# Side-chain replacements in a nanobody against a peptidase

The target is a peptidase: MIESIQHKGLKLLWEKDNSSKIPATQILKIKMILTLLDSAINVEDMNFPGSGLHPLRGDLAGFWSVKVNGNYRLIFRFENENAFDVDYIDYH

The starting nanobody, numbered sequentially along its chain: EVQLVESGGGLVQPGGSLRLSCAASGRLSYVLMTAWYRQAPGKGRELVAGITILGHIKYADSVKGRFTISRDNAKNTLYLQMNSLRPEDTAVYYCAAIILDSDDGGLENGYLSMYWGQGTLVTVSS

The predicted pose of the binder on its target:
């Protein structure tokens, strides 16, 4: 279950179905990834073909990353069947 | 295209049982998650139970110990066994699936799609 979202645009999308702060070409894919994340029991449930699921290091240690498209990623912490601090970043 | 069809809803007394079925048909390329959701009058849609492709199962706290989700992959059918039913379980129950679709059959360039059934009404009343 998604317990917290850091990104303001993701929060509007997830909680209010308001896509105004998300690039139009990414809205559907982000909604589907968030829906899967909300249903996930462990982080391995996010390891589907093309997801690029991997842990992050350094200042983002403790986060996992899933590919949206291009250089954009959804990142999150995952603990006890719950996702925290969900964010949307440009990953170069 | 994927179609999901729920069945098994109805009127039942408190303490009773129902078994819901969801038959999936069409292009079932790579099913990442299947689940039951419900929506009570005046409320949002909520997750009841789900199964991931890895076989991991999640239940809402309100149904743990009373409901059992299962699937038959040979029949492409998802089930929800609902026991010890309460008036608070009254809702329309929806089957849902997240599928990795592909135009060319290659999953690495696939896209996520979500499908919903039409819903089946469960009423728990004396």

All structures and effects on binding described here come from computational prediction, not from laboratory measurement.

## Y30I and T52R

Making Y30I and T52R in the starting design, the first baseline, leaves predicted binding about unchanged. In CDR2, T52 hydrogen-bonds to target D45, while the longer R52 bonds to target S39 and the backbone of L36 and D45. In CDR1, however, I30 gives up the tyrosine's packing against target P49, and binder L54 and E108 lose contacts too. The new and lost interactions may cancel, and neither replacement is kept.

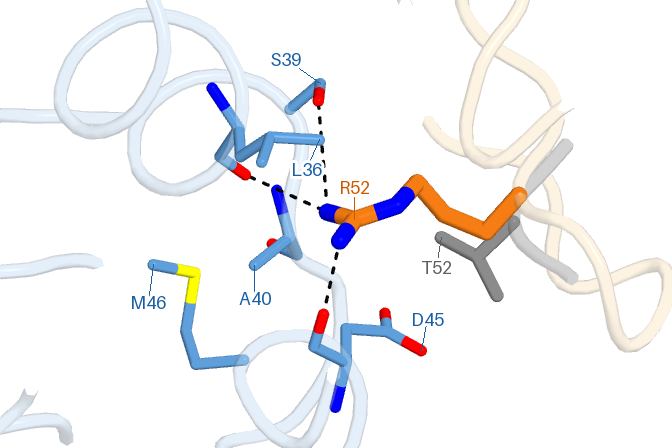
T52R near target L36, S39 and D45, with the old side chain in gray, the new one in orange and target residues in blue. Throughout, dashed lines are the polar contacts of just the one model drawn; only those that persist from model to model count as bonds in the text.

## L112D

L112D brings a large predicted loss and is discarded. This CDR3 leucine lies against target M32 and F48, and with aspartate the nanobody has no reliable modelled position. A likely reason is that a carboxylate is costly to pull out of water, and these nonpolar neighbours offer nothing in return.

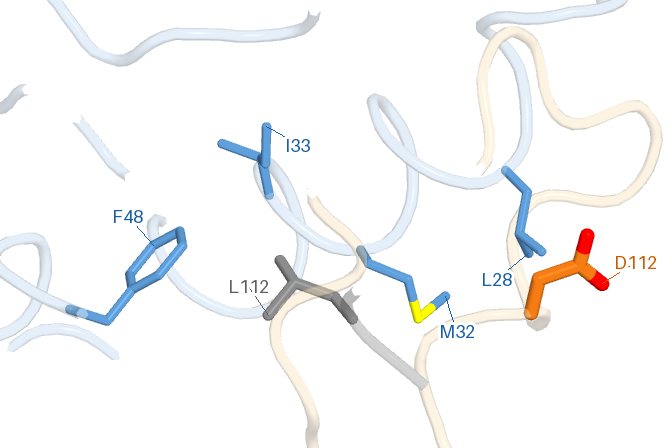
L112D laid onto the baseline pose, with target L28, M32, I33 and F48.

## M114V

The M114V variant shows a predicted loss, so methionine stays. M114, also in CDR3, rests on target M32 and T35. Valine is still hydrophobic, but it is shorter and branches close to the backbone, so it may not reach them. The variant's placement is too uncertain to confirm this.

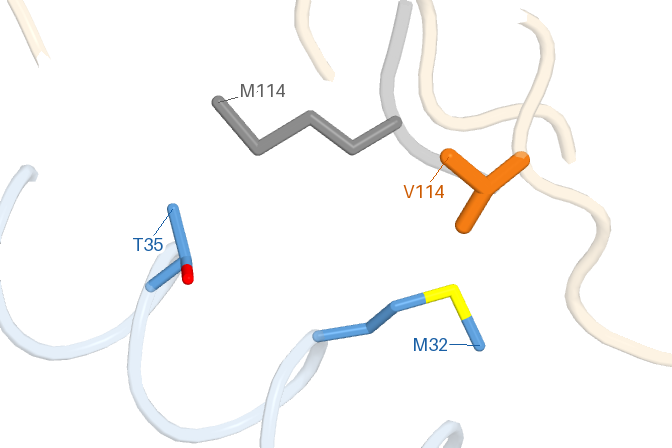
M114V beside target M32 and T35.

## L54G and S113D

Together, L54G and S113D give a predicted loss and are dropped. In the baseline, CDR2 residue L54 leans on target E44, while S113 in CDR3 only grazes target M32. No dependable complex emerges for the variant. Glycine removes packing and loosens a loop, and aspartate puts a charge near a nonpolar surface, so either could be responsible.

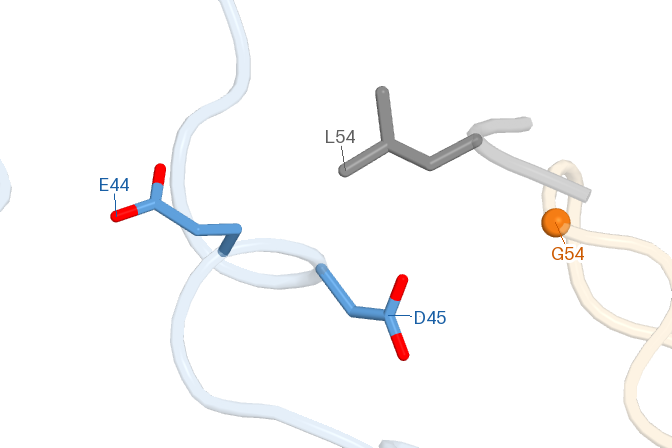
L54G beside target E44 and D45.

## I98P

A predicted loss follows from I98P, and the baseline stands. I98 sits early in CDR3, against T35 and L36 on a target helix. Proline has less reach, lacks a backbone NH and restricts the chain, which could disturb both the packing and the loop's shape. How the variant would dock is unresolved.

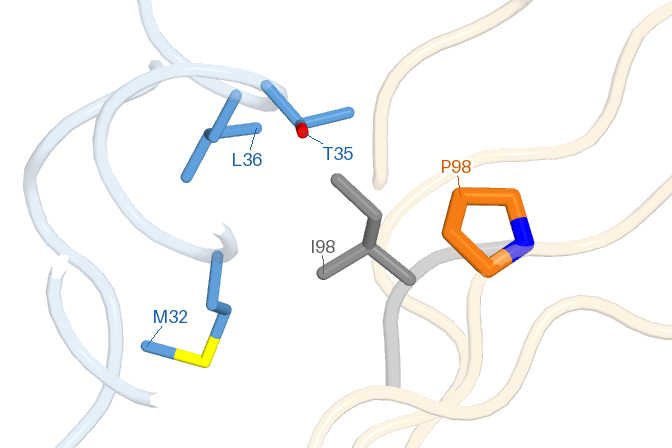
I98P with target M32, T35 and L36.

## M114S

M114S comes out as a predicted loss and is not kept. The small, polar serine seems a poor substitute for methionine against target M32 and T35, though the modelled complex is too doubtful to show it. Taken with valine, this suggests that side-chain length matters here.

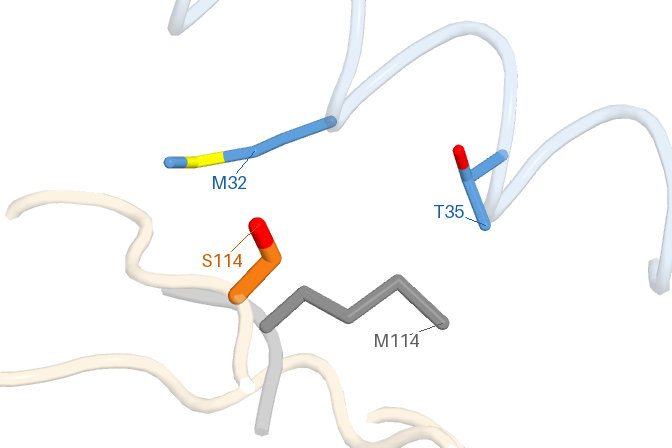
M114S beside target M32 and T35.

## L54F

With L54F, the predicted outcome is neutral. Phenylalanine retains the leucine's contact with target E44 and extends to D45. Extra hydrophobic surface probably earns little against acidic side chains that prefer water, and L54 remains in the baseline.

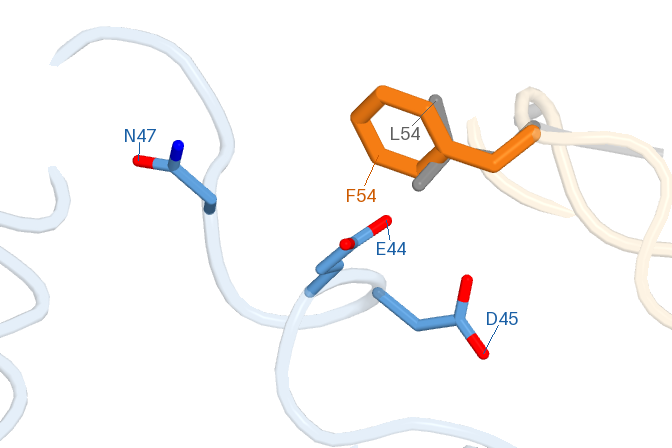
L54F with target E44, D45 and N47.

## K58R

K58R produces a large predicted gain and becomes the baseline. Both side chains at this CDR2 position lie against target M1, S39 and I41, but their hydrogen bonds differ. Lysine bonds to the backbone of target D38, whereas arginine bonds to the backbone of A40 and E81.

Arginine's flat guanidinium group can donate hydrogen bonds in several directions, and here it links parts of the target that are distant in sequence. Since the charge is unchanged, that geometry is the likely source of the benefit.

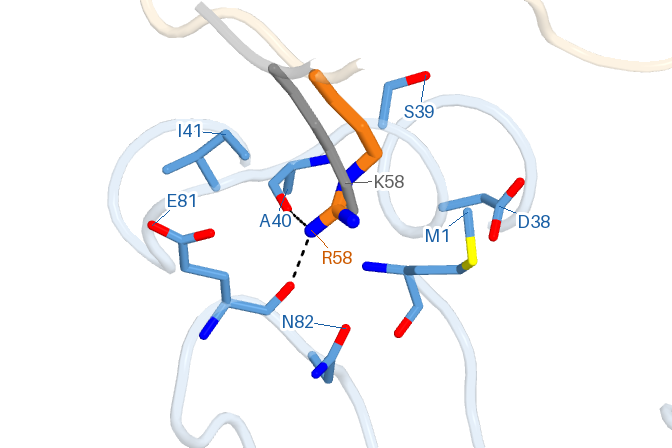
K58R among target M1, D38, S39, A40, I41 and E81.

## Y30R and L100F

Adding Y30R and L100F causes a large predicted loss, and both are rejected. Binder positions 30 and 100, in CDR1 and CDR3, touch target P49 before and after. Elsewhere, binder H56 trades packing for a hydrogen bond with target N42. These modest shifts do not explain the result, and the effects of the two replacements cannot be separated.

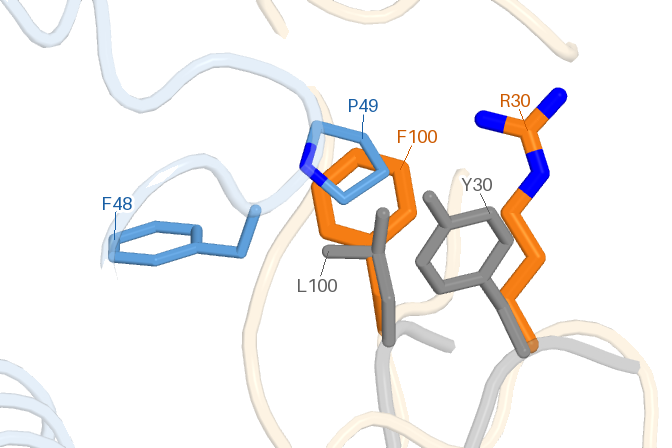
L100F and Y30R near target F48 and P49.

## L112H

The replacement L112H leads to a predicted loss, so leucine is retained. In this baseline it nestles against target M32, I33 and F48, while histidine merely brushes target L28. Binder M114 also loses target M32, although binder M33 and I98 pick up contacts on the same helix. The more polar imidazole ring appears ill suited to this hydrophobic patch.

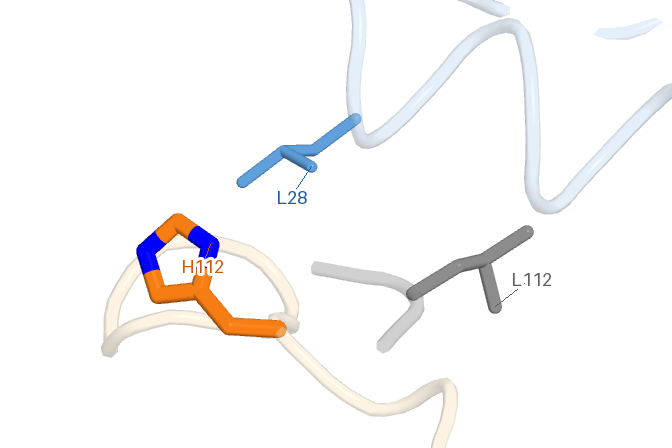
L112H near target L28, with the earlier binder laid onto the new pose.

## M114V with R58 in place

On the baseline carrying R58, M114V gives a large predicted loss and is again set aside. Methionine still covers target M32 and T35, while the valine variant cannot be placed with confidence. Evidently the arginine's hydrogen bonds in CDR2 do not make up for a shorter side chain here.

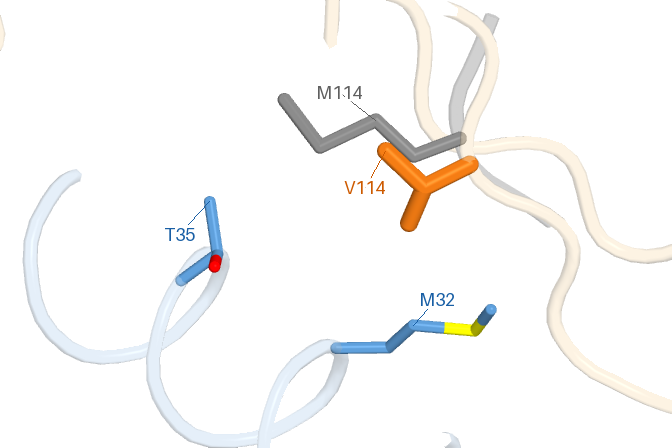
M114V next to target M32 and T35.

## M33S and I98T

Pairing M33S with I98T results in a large predicted loss, leaving the baseline as it is. Binder M33 in CDR1 touches target S39, and binder I98 covers target T35 and L36. Both replacements are smaller and more polar, so they plausibly thin the packing along this helix. The variant has no trustworthy docked structure, and neither replacement can be blamed alone.

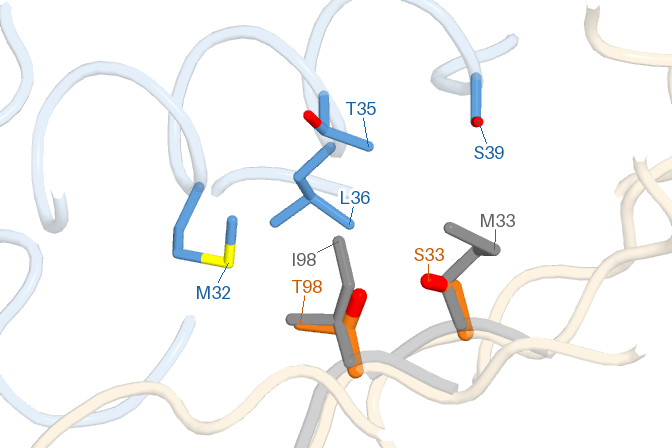
I98T and M33S laid onto the baseline pose, with target M32, T35, L36 and S39.

## L32Y

For L32Y, the outcome is a predicted loss, and leucine stays. Tyrosine at this CDR1 position keeps the contacts with target L36 and F48, adds P49, and hydrogen-bonds to the backbone of D45 and F48.

The surroundings shift, though. Binder Y30, H56 and I98 lose target P49, N42 and T35 respectively, while binder M33, Y37 and I98 find new contacts along the helix. The larger ring may be making room for itself at its neighbours' expense, which is why a replacement should be judged across the whole interface.

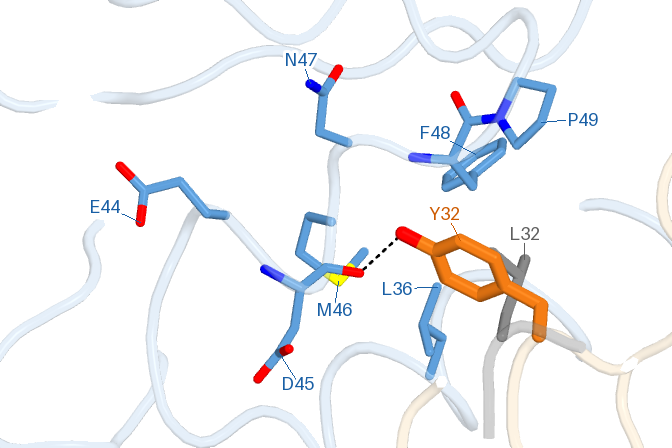
L32Y with target L36, D45, F48 and P49.

## I53R and Y111I

The variant with I53R and Y111I yields a predicted gain, and both pass into the baseline. Neither position 53 in CDR2 nor position 111 in CDR3 touches the target consistently, before or after, so contacts do not account for it. Altered loop preferences or longer-range electrostatics are possible, but neither replacement can be credited individually.

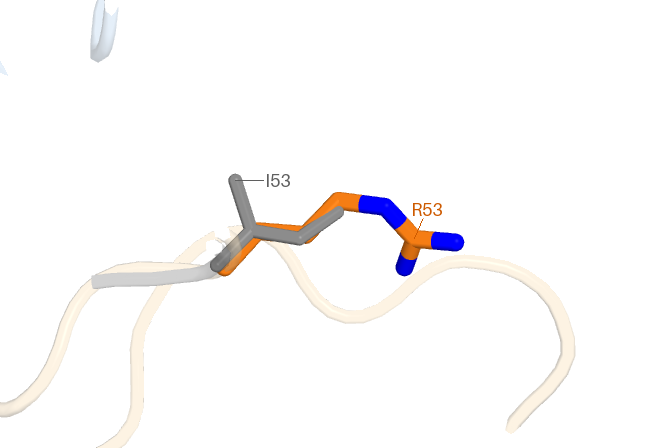
I53R, with no target residue close enough to be drawn.

## E108I

E108I makes no appreciable difference to predicted binding and is not adopted. The CDR3 glutamate hydrogen-bonds to the backbone of target G50, whereas isoleucine only skims P49 and G50. That bond seems to contribute little, perhaps because water is an equally good partner.

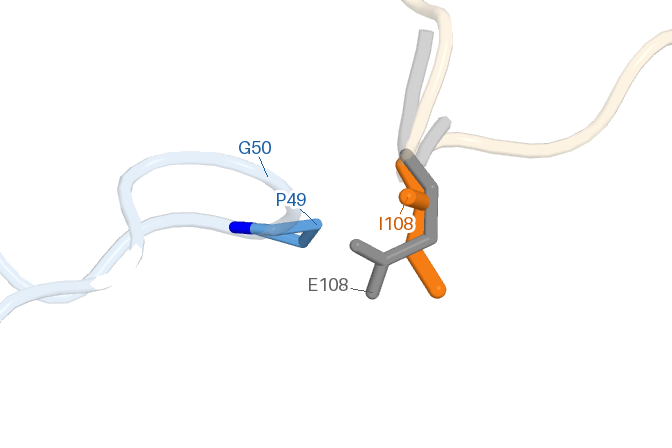
E108I near target P49 and G50.

## M33L

M33L delivers a predicted gain and is carried forward. In the baseline, binder M33 now makes only glancing contact with target T35, L36 and S39. Leucine settles against S39, and binder L112 gains a contact with target K29. Being similarly hydrophobic but less flexible than methionine, leucine may seat the nanobody more snugly along the helix.

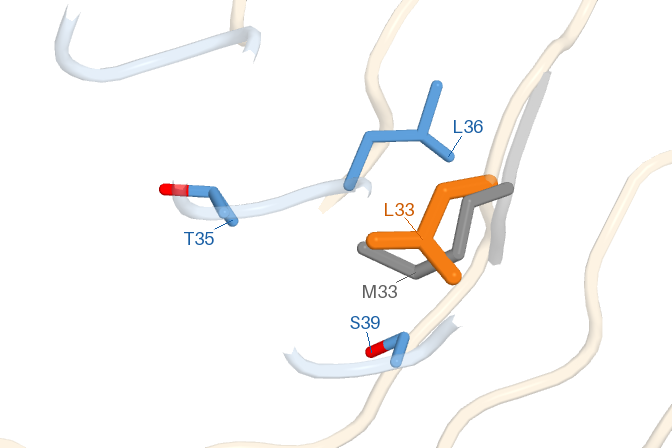
M33L with target T35, L36 and S39.

## L112Y

Predicted binding holds level with L112Y, so the baseline keeps leucine. Tyrosine preserves the packing against target M32 and F48 but not K29. Binder I98 takes up target M32 as M114 releases it, and binder L100 loses target P49. Compared with aspartate and histidine, tyrosine probably offers enough nonpolar surface to cover the patch.

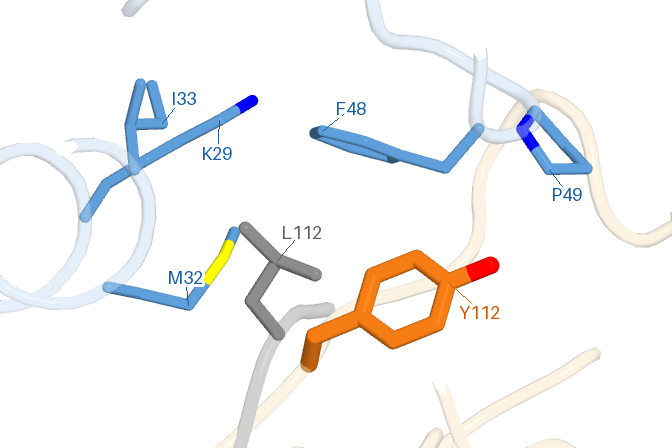
L112Y among target K29, M32, I33, F48 and P49.

## The design with M33L, I53R, K58R and Y111I

The best design overall carries M33L, I53R, K58R and Y111I. It shows a large predicted gain over the start, and its interface is modelled with confidence.

Its sequence: EVQLVESGGGLVQPGGSLRLSCAASGRLSYVLLTAWYRQAPGKGRELVAGITRLGHIRYADSVKGRFTISRDNAKNTLYLQMNSLRPEDTAVYYCAAIILDSDDGGLENGILSMYWGQGTLVTVSS

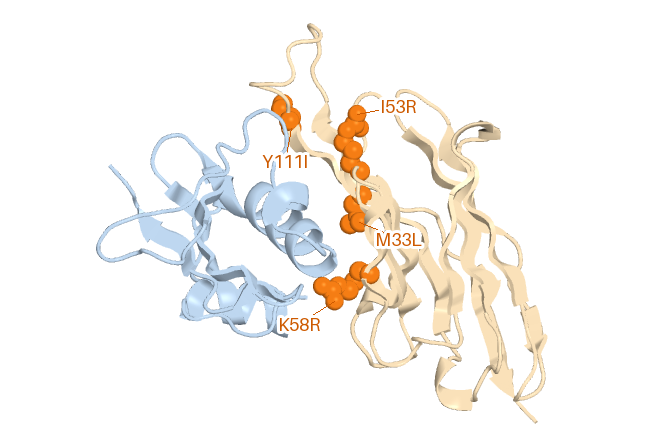
The whole final complex, with the target in pale blue, the binder in pale orange and side chains that differ from the start as orange spheres.

## What this target wants from a binder

The predictions favor hydrophobic coverage of target M32, T35 and L36 on the helix, together with nearby F48. Binder L32, I98, L112 and M114 provide it, and L33 extends the packing to target S39. Position 112 suits a bulky, largely nonpolar side chain such as leucine or tyrosine, position 114 suits the reach of methionine, and leucine fares best of the residues tried at 32 and 33.

On the polar side, the clearest preference is for arginine at binder position 58, bonding to the backbone of target A40 and E81. Binder T52 and H56 hydrogen-bond to target D45, while Y30, L100 and L107 gather around target P49, although their individual contributions are not isolated. Positions 54 and 108 tolerate phenylalanine and isoleucine respectively, and R53 with I111 is favored as a pair despite having no steady contact.

The predictions argue against aspartate or histidine at 112, short side chains at 114, proline at 98 and tyrosine at 32. They also disfavor the pairs M33S with I98T, Y30R with L100F, and L54G with S113D. Added contacts are most promising when they leave the surrounding packing intact.